# A nanobody against a Cytophagales sulfurtransferase

Our starting design is a nanobody that lays its CDR loops and part of its framework across the loops and helices on one face of a sulfurtransferase from Cytophagales. Everything said here about structure and binding comes from computer prediction, not from experiment.

The target sequence: MSTHTYTDITLPELEELRNQPHTAIVDVRDEWEFDEFNIGGLNIPLPDIRARKAEILPYQTLIVICTNGVRSRVAAKDLRRQAEFQDQTIYHLHGGIIEAVD

The starting nanobody: EVQLVESGGGLVQAGGSLRLFCAASGFTVSNYAIAWLRQAPGKRREWVALITIGDITLYADSVKDRFTISRDNAKNTVSLQMNSLKPEDTAIYFCARLDSDGRRLWGQGTQVTVSS

The predicted pose of the binder on its target:
Amino acid sequence: MSTHTYTDITLPELEELRNQPHTAIVDVRDEWEFDEFNIGGLNIPLPDIRARKAEILPYQTLIVICTNGVRSRVAAKDLRRQAEFQDQTIYHLHGGIIEAVD
Amino acid sequence: EVQLVESGGGLVQAGGSLRLFCAASGFTVSNYAIAWLRQAPGKRREWVALITIGDITLYADSVKDRFTISRDNAKNTVSLQMNSLKPEDTAIYFCARLDSDGRRLWGQGTQVTVSS
Repeated sequence: MSTHTYTDITLPELEELRNQPHTAIVDVRDEWEFDEFNIGGLNIPLPDIRARKAEILPYQTLIVICTNGVRSRVAAKDLRRQAEFQDQTIYHLHGGIIEAVD
Repeated sequence: EVQLVESGGGLVQAGGSLRLFCAASGFTVSNYAIAWLRQAPGKRREWVALITIGDITLYADSVKDRFTISRDNAKNTVSLQMNSLKPEDTAIYFCARLDSDGRRLWGQGTQVTVSS
């Protein structure tokens, strides 16, 4: 079993992966941020992730995103630590929607 | 004064083309992700296209393969080339700077009207 929490991906990789079966994008930004602008997926704000995990448990692959990658990294690490998510593949959009890194 | 100003809107017949421009003042456009959004009368504002800091482009399904977003760093602008226009593309088009903290800088918008 992999001991690392998640795999970083890029926006082009996200675009290829999002159409795979049993795959969901999980946008952990606040609802007002998602309502104003989003690239699709499910919106579950970071503070609500544990309370709303039933909404994402059916997916085999989760792609966790936010604006700049900071909140989504926290979410990806947190989900990997939950017993219910040990078998899923967890991807993290590095640099977020805006590609903030570098 | 930091601002975005849209231009290039107008009246065009269905099937035609139009190019919109988003001019930035007070900041360097290549340091930010820039989006185009549109709002038709009586409808919610919807995103249209995004260009990231790294020049990756994304499009809403409704405009994919018809619209192209691009950046001109020499002119400090972002443009939206709109081809094969349809009446349902009629809207006020806005550009927005997407800040790392989730805040937005908006332009005033430019009207695009597509007649049949």

Numbering runs sequentially along each chain and follows no antibody scheme. At the center, target F37 is surrounded by binder A35, W47, L50 and L98, while target I98 meets binder A33 and L98. To one side, CDR2 hydrogen-bonds to target E99 and covers target L11. To the other, binder R104 and W106 lie against target E36. Each step makes a pair of replacements in the current lead, the best design so far.

## The CDR2 and CDR3 loops

We begin with G54Y and S100H. In CDR2, the G54 backbone hydrogen-bonds to target E99, and in CDR3, S100 bonds to target N68. Predicted binding is much weaker, and the model cannot place the variant reliably. Either ring may be too bulky for its site.

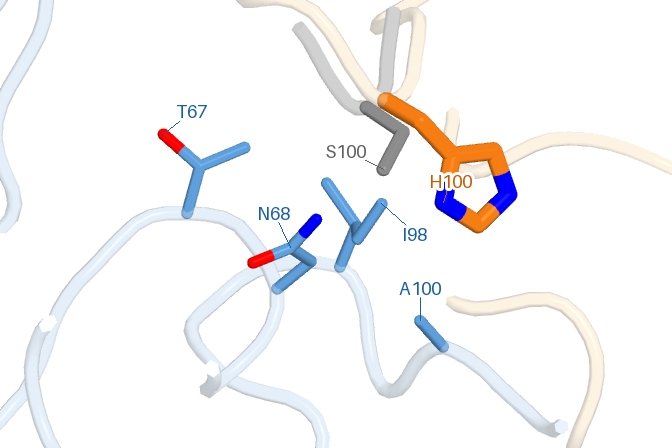
Binder S100H near target T67, N68 and I98, with the old side chain in gray, the new one in orange and target residues in blue. Dashes in these pictures mark polar contacts in a single prediction; the text follows the consensus of the predictions, so the two can differ.

Next come L50G and T52Q, both in CDR2. L50 rests on target F37, and T52 both touches and hydrogen-bonds to target E99. The pair is expected to reduce affinity sharply, and no dependable pose emerges. Glycine plausibly leaves a hollow, while glutamine may overshoot a bond that threonine makes at short range.

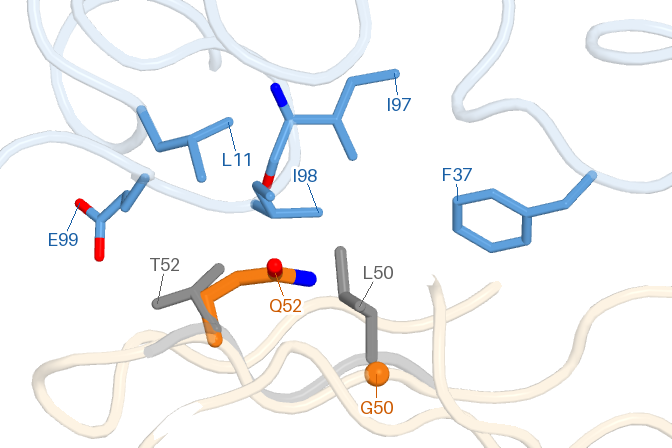
Binder T52Q and L50G, overlaid on the lead's pose, with target F37, I97, I98 and E99.

Now consider L58T with S100D. L58, in CDR2, covers target L11, E15 and I39, and S100 has its bond to target N68. The result is about level by the score, so the lead stays. T58 gives up I39 but hydrogen-bonds to E15, and D100 bonds to N68 through both backbone and side chain while touching target I98. Binder W47 loses its bond to the target N38 backbone, and I56 leaves target E99, so gains and losses may cancel.

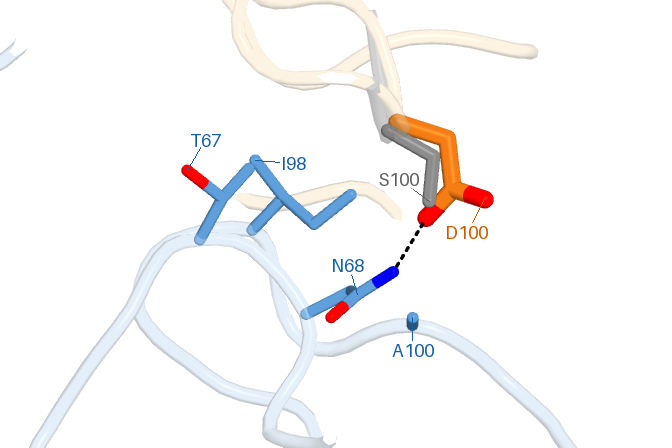
Binder S100D beside target T67, N68 and I98.

The following step pairs I53T with R104Y. I53, in CDR2, shares a backbone hydrogen bond with target I98. R104, in CDR3, forms a salt bridge with target E36 but also sits near the like-charged target R29. This variant underperforms in silico. Its placement is uncertain, so the contacts offer no explanation.

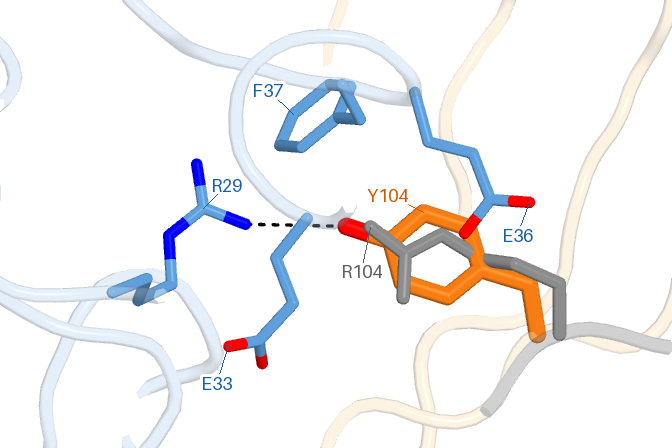
Binder R104Y among target R29, E33, E36 and F37.

With L58Q and S100L, we exchange the leucine over target L11, E15 and I39 and the serine bonded to target N68. Predicted binding is far weaker, with no trustworthy arrangement of the chains. A leucine side chain cannot hydrogen-bond to N68, and glutamine may suit the nonpolar patch poorly.

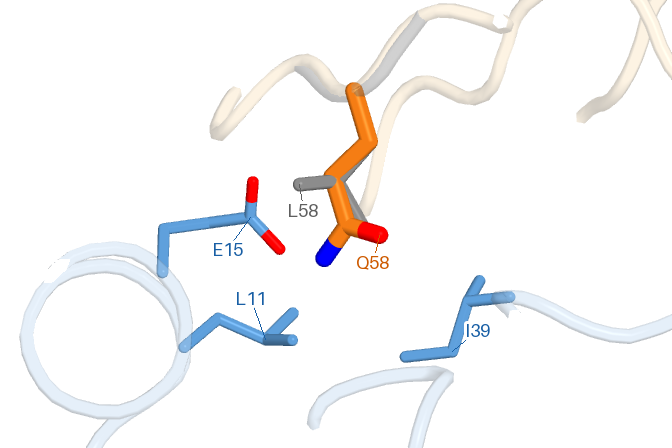
Binder L58Q, overlaid on the lead's pose, with target L11, E15 and I39.

T52I and G54K replace two residues that both hydrogen-bond to target E99. The design is greatly inferior by the score, and its position is unresolved. Isoleucine lacks threonine's hydroxyl, and a lysine nearby apparently cannot make up for that.

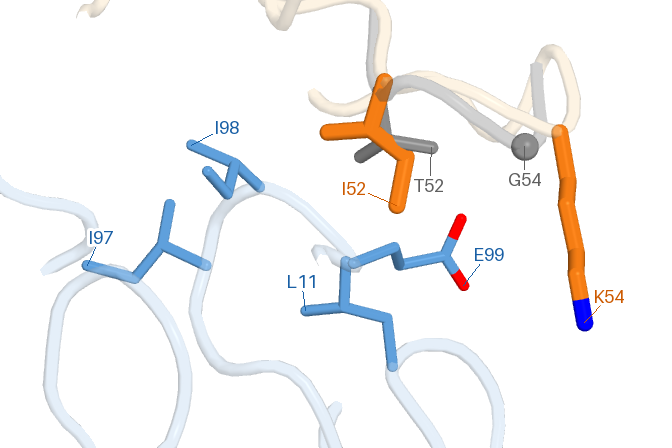
Binder T52I and G54K, overlaid on the lead's pose, with target L11, I98 and E99.

## The nonpolar surface from target L11 to F37

Here we try L58I and L98F. L58 spans target L11, E15 and I39, while L98, in CDR3, lies against target F37 and I98. The step is expected to reduce affinity. I58 reaches only L11, and F98 keeps both of leucine's partners. Binder L50 moves from F37 to target I97 and S100 loses its bond to target N68, although W106 gains one to target E36 and T52 now touches target I98. The altered shapes seem to cost more than they add.

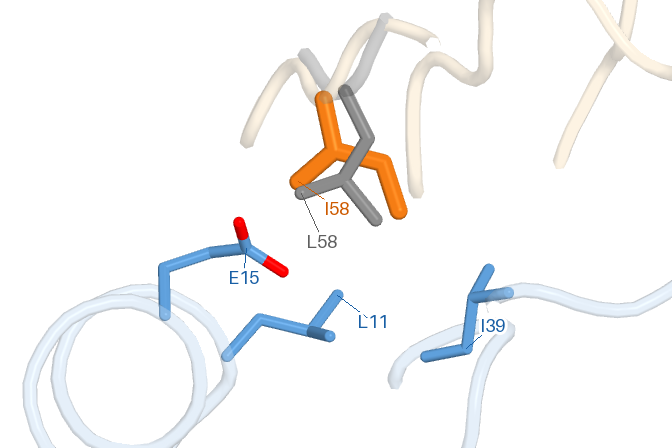
Binder L58I with target L11, E15 and I39.

Then we have I56R and S100T. I56, in CDR2, touches target L11 and E99, and S100 bonds to target N68. Predicted binding is weaker. Yet R56 keeps both contacts, adds target P12 and forms a salt bridge with E99. T100 touches target I98 but holds N68 only through a backbone bond, and binder W47 loses its bond to target N38. An exposed salt bridge may be too little compensation.

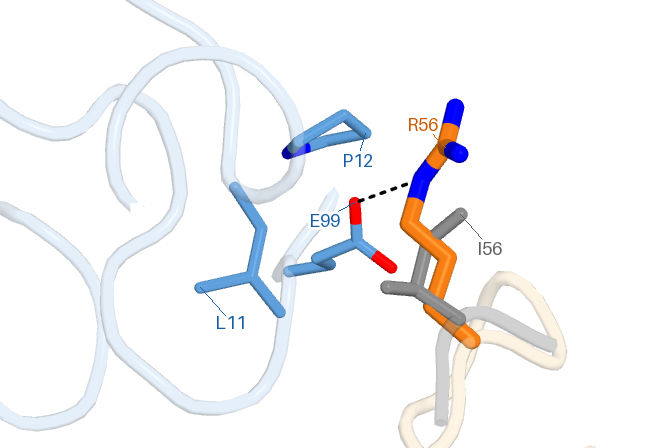
Binder I56R with target L11, P12 and E99.

L50V and L58I change the leucine on target F37 and the leucine over target L11, E15 and I39. The variant underperforms badly in silico and has no well-defined pose. Both new side chains branch close to the backbone, which suggests that shape matters here as well as hydrophobicity.

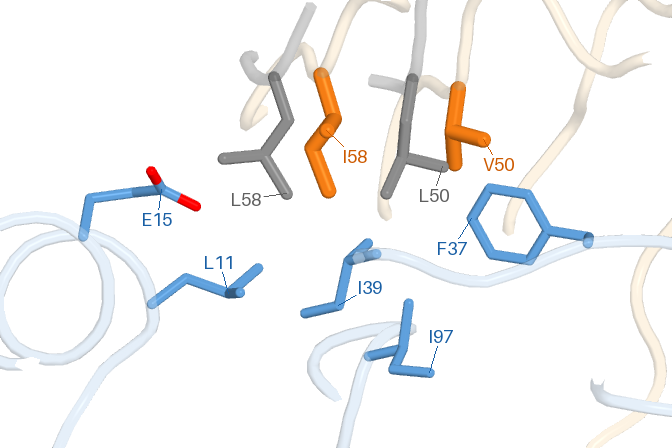
Binder L58I and L50V with target L11, E15, F37 and I39.

Next, A33S alters a CDR1 residue touching target I98, and T52V alters the threonine bonded to target E99. Together they are expected to reduce affinity greatly, and the docking becomes unreliable. Valine has nearly threonine's shape, so the missing hydroxyl is a suspect, but so is a polar serine beside I98.

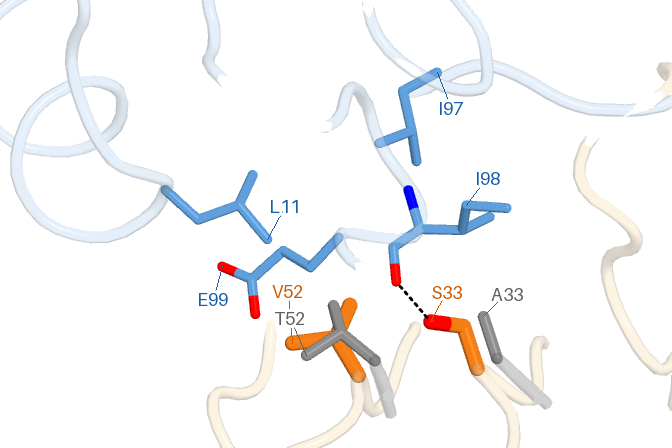
Binder T52V and A33S near target I97, I98 and E99.

We turn to L50F and D99Y. L50 sits on target F37, whereas the binder's D99, in CDR3, only grazes target T67. By the score the pair is far inferior, and the model settles on no convincing complex. Phenylalanine might crowd the center, or tyrosine might disturb CDR3.

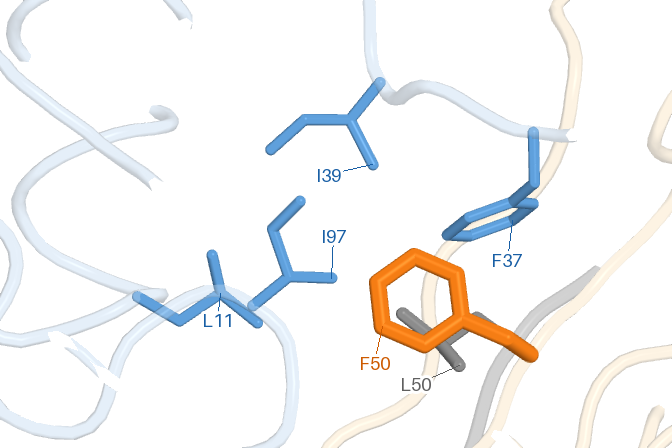
Binder L50F with target L11, F37, I39 and I97.

L58E and D99G revisit the leucine over target L11, E15 and I39 and the aspartate at the edge of target T67. Predicted binding is much weaker, and the pose is in doubt. Glutamate could be repelled by E15, and glycine could loosen CDR3.

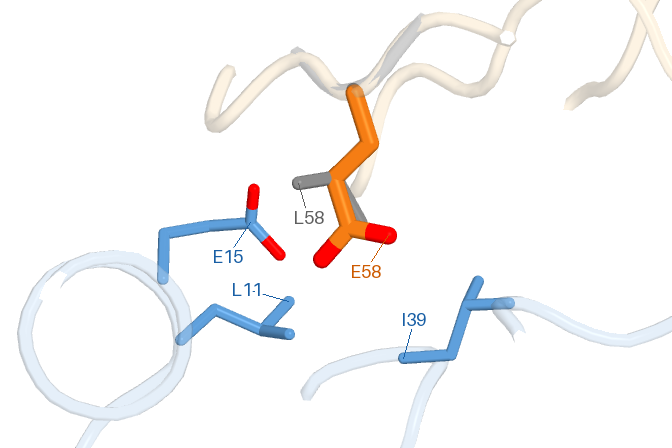
Binder L58E, overlaid on the lead's pose, with target L11, E15 and I39.

## The flanks at target E99 and E36

Now take G54N and R104L. G54 offers target E99 a backbone bond, and R104 pairs with target E36 while lying close to target R29. This variant outperforms the lead in silico by a wide margin, and both replacements are carried forward. N54 bonds to the backbone of E99, and L104 still lies against E36. Binder L98 gains target T67, while W47 loses its bond to target N38. Relief from repulsion by R29 may outweigh the lost salt bridge, though asparagine could equally be responsible.

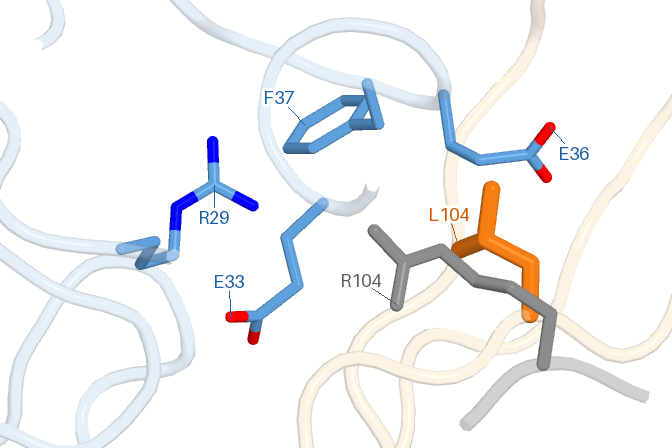
Binder R104L among target R29, E33, E36 and F37.

On this new lead we try T52M and G102E. T52 touches target I98 and bonds to target E99, and G102, in CDR3, skims target W32, E33 and T67. The step is expected to reduce affinity steeply, and it leaves no credible pose. The hydroxyl is gone again, and a negative charge arrives near the acidic E33.

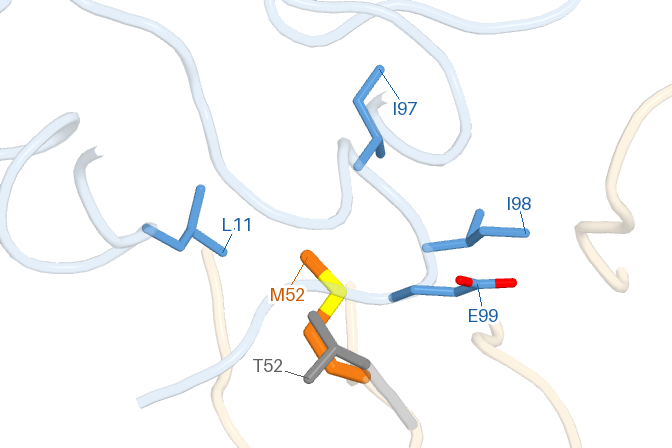
Binder T52M with target L11, I97, I98 and E99.

I53G and R103P follow. I53 touches target I98 and bonds to it backbone to backbone, while R103, in CDR3, leans on target W32. Predicted binding is stronger, and this becomes the current lead. G53 makes no lasting contact, and P103 stays on W32. Binder N54 shifts its bond from the backbone of target E99 to the side chain, and L104 adds a backbone bond to target E36 and contact with target F37. Binder L50 slips off F37, and L98 off target T67. Perhaps glycine lets CDR2 adjust while proline stiffens CDR3.

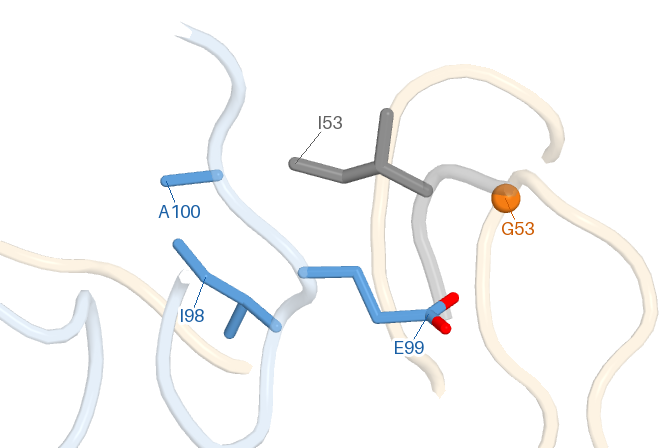
Binder I53G beside target I98, E99 and A100.

Another step combines L50H and L104E. L50 now just brushes target F37 and I97, and L104 holds target E36 and F37. The variant is far inferior by the score. H50 bonds to the I97 backbone, but E104 has no stable contact and the nanobody shifts, parting binder A35 from F37 and W106 from E36. Repulsion between E104 and E36 is a plausible cause.

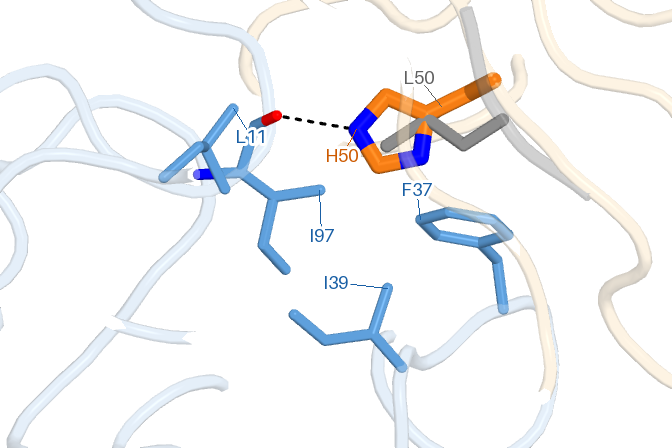
Binder L50H with target L11, F37, I39 and I97.

## What this target wants

The best design overall carries I53G, G54N, R103P and R104L. It has a confidently modelled interface and far outperforms the starting nanobody in silico.

Its sequence: EVQLVESGGGLVQAGGSLRLFCAASGFTVSNYAIAWLRQAPGKRREWVALITGNDITLYADSVKDRFTISRDNAKNTVSLQMNSLKPEDTAIYFCARLDSDGPLLWGQGTQVTVSS

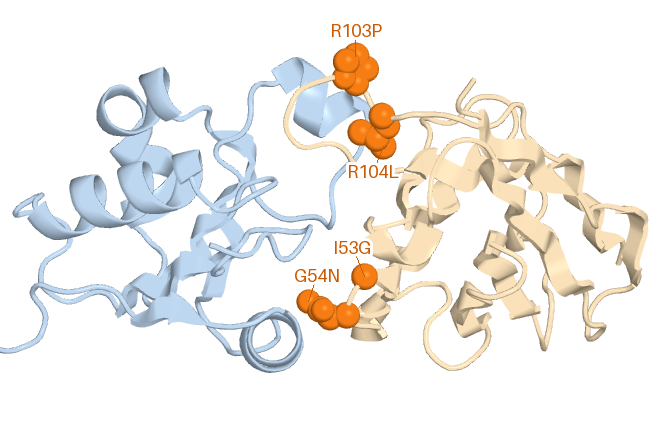
The final complex, with the target in pale blue, the binder in pale orange and side chains that differ from the start as orange spheres.

Because replacements came in pairs, the preference at any single position is an inference. The predictions favor a nonpolar center, with binder A35, L37, W47, L98 and L104 around target F37, and binder A33 and L98 on target I98. Binder I56 and L58 cover target L11, and threonine at 58 is tolerated alongside S100D.

At target E99, they favor compact hydrogen-bonding side chains, T52 and N54, with glycine between them. On the other flank, they favor P103 on target W32 and an uncharged leucine at 104, whose backbone joins W106 in bonding to target E36.

They argue against replacing T52 or L50, since every variant that does so has much weaker predicted binding, even though L50 ends up with little direct contact. They also discourage large side chains at binder 54 and 100, and glutamate at binder 58, 102 or 104, near the target's own acidic residues.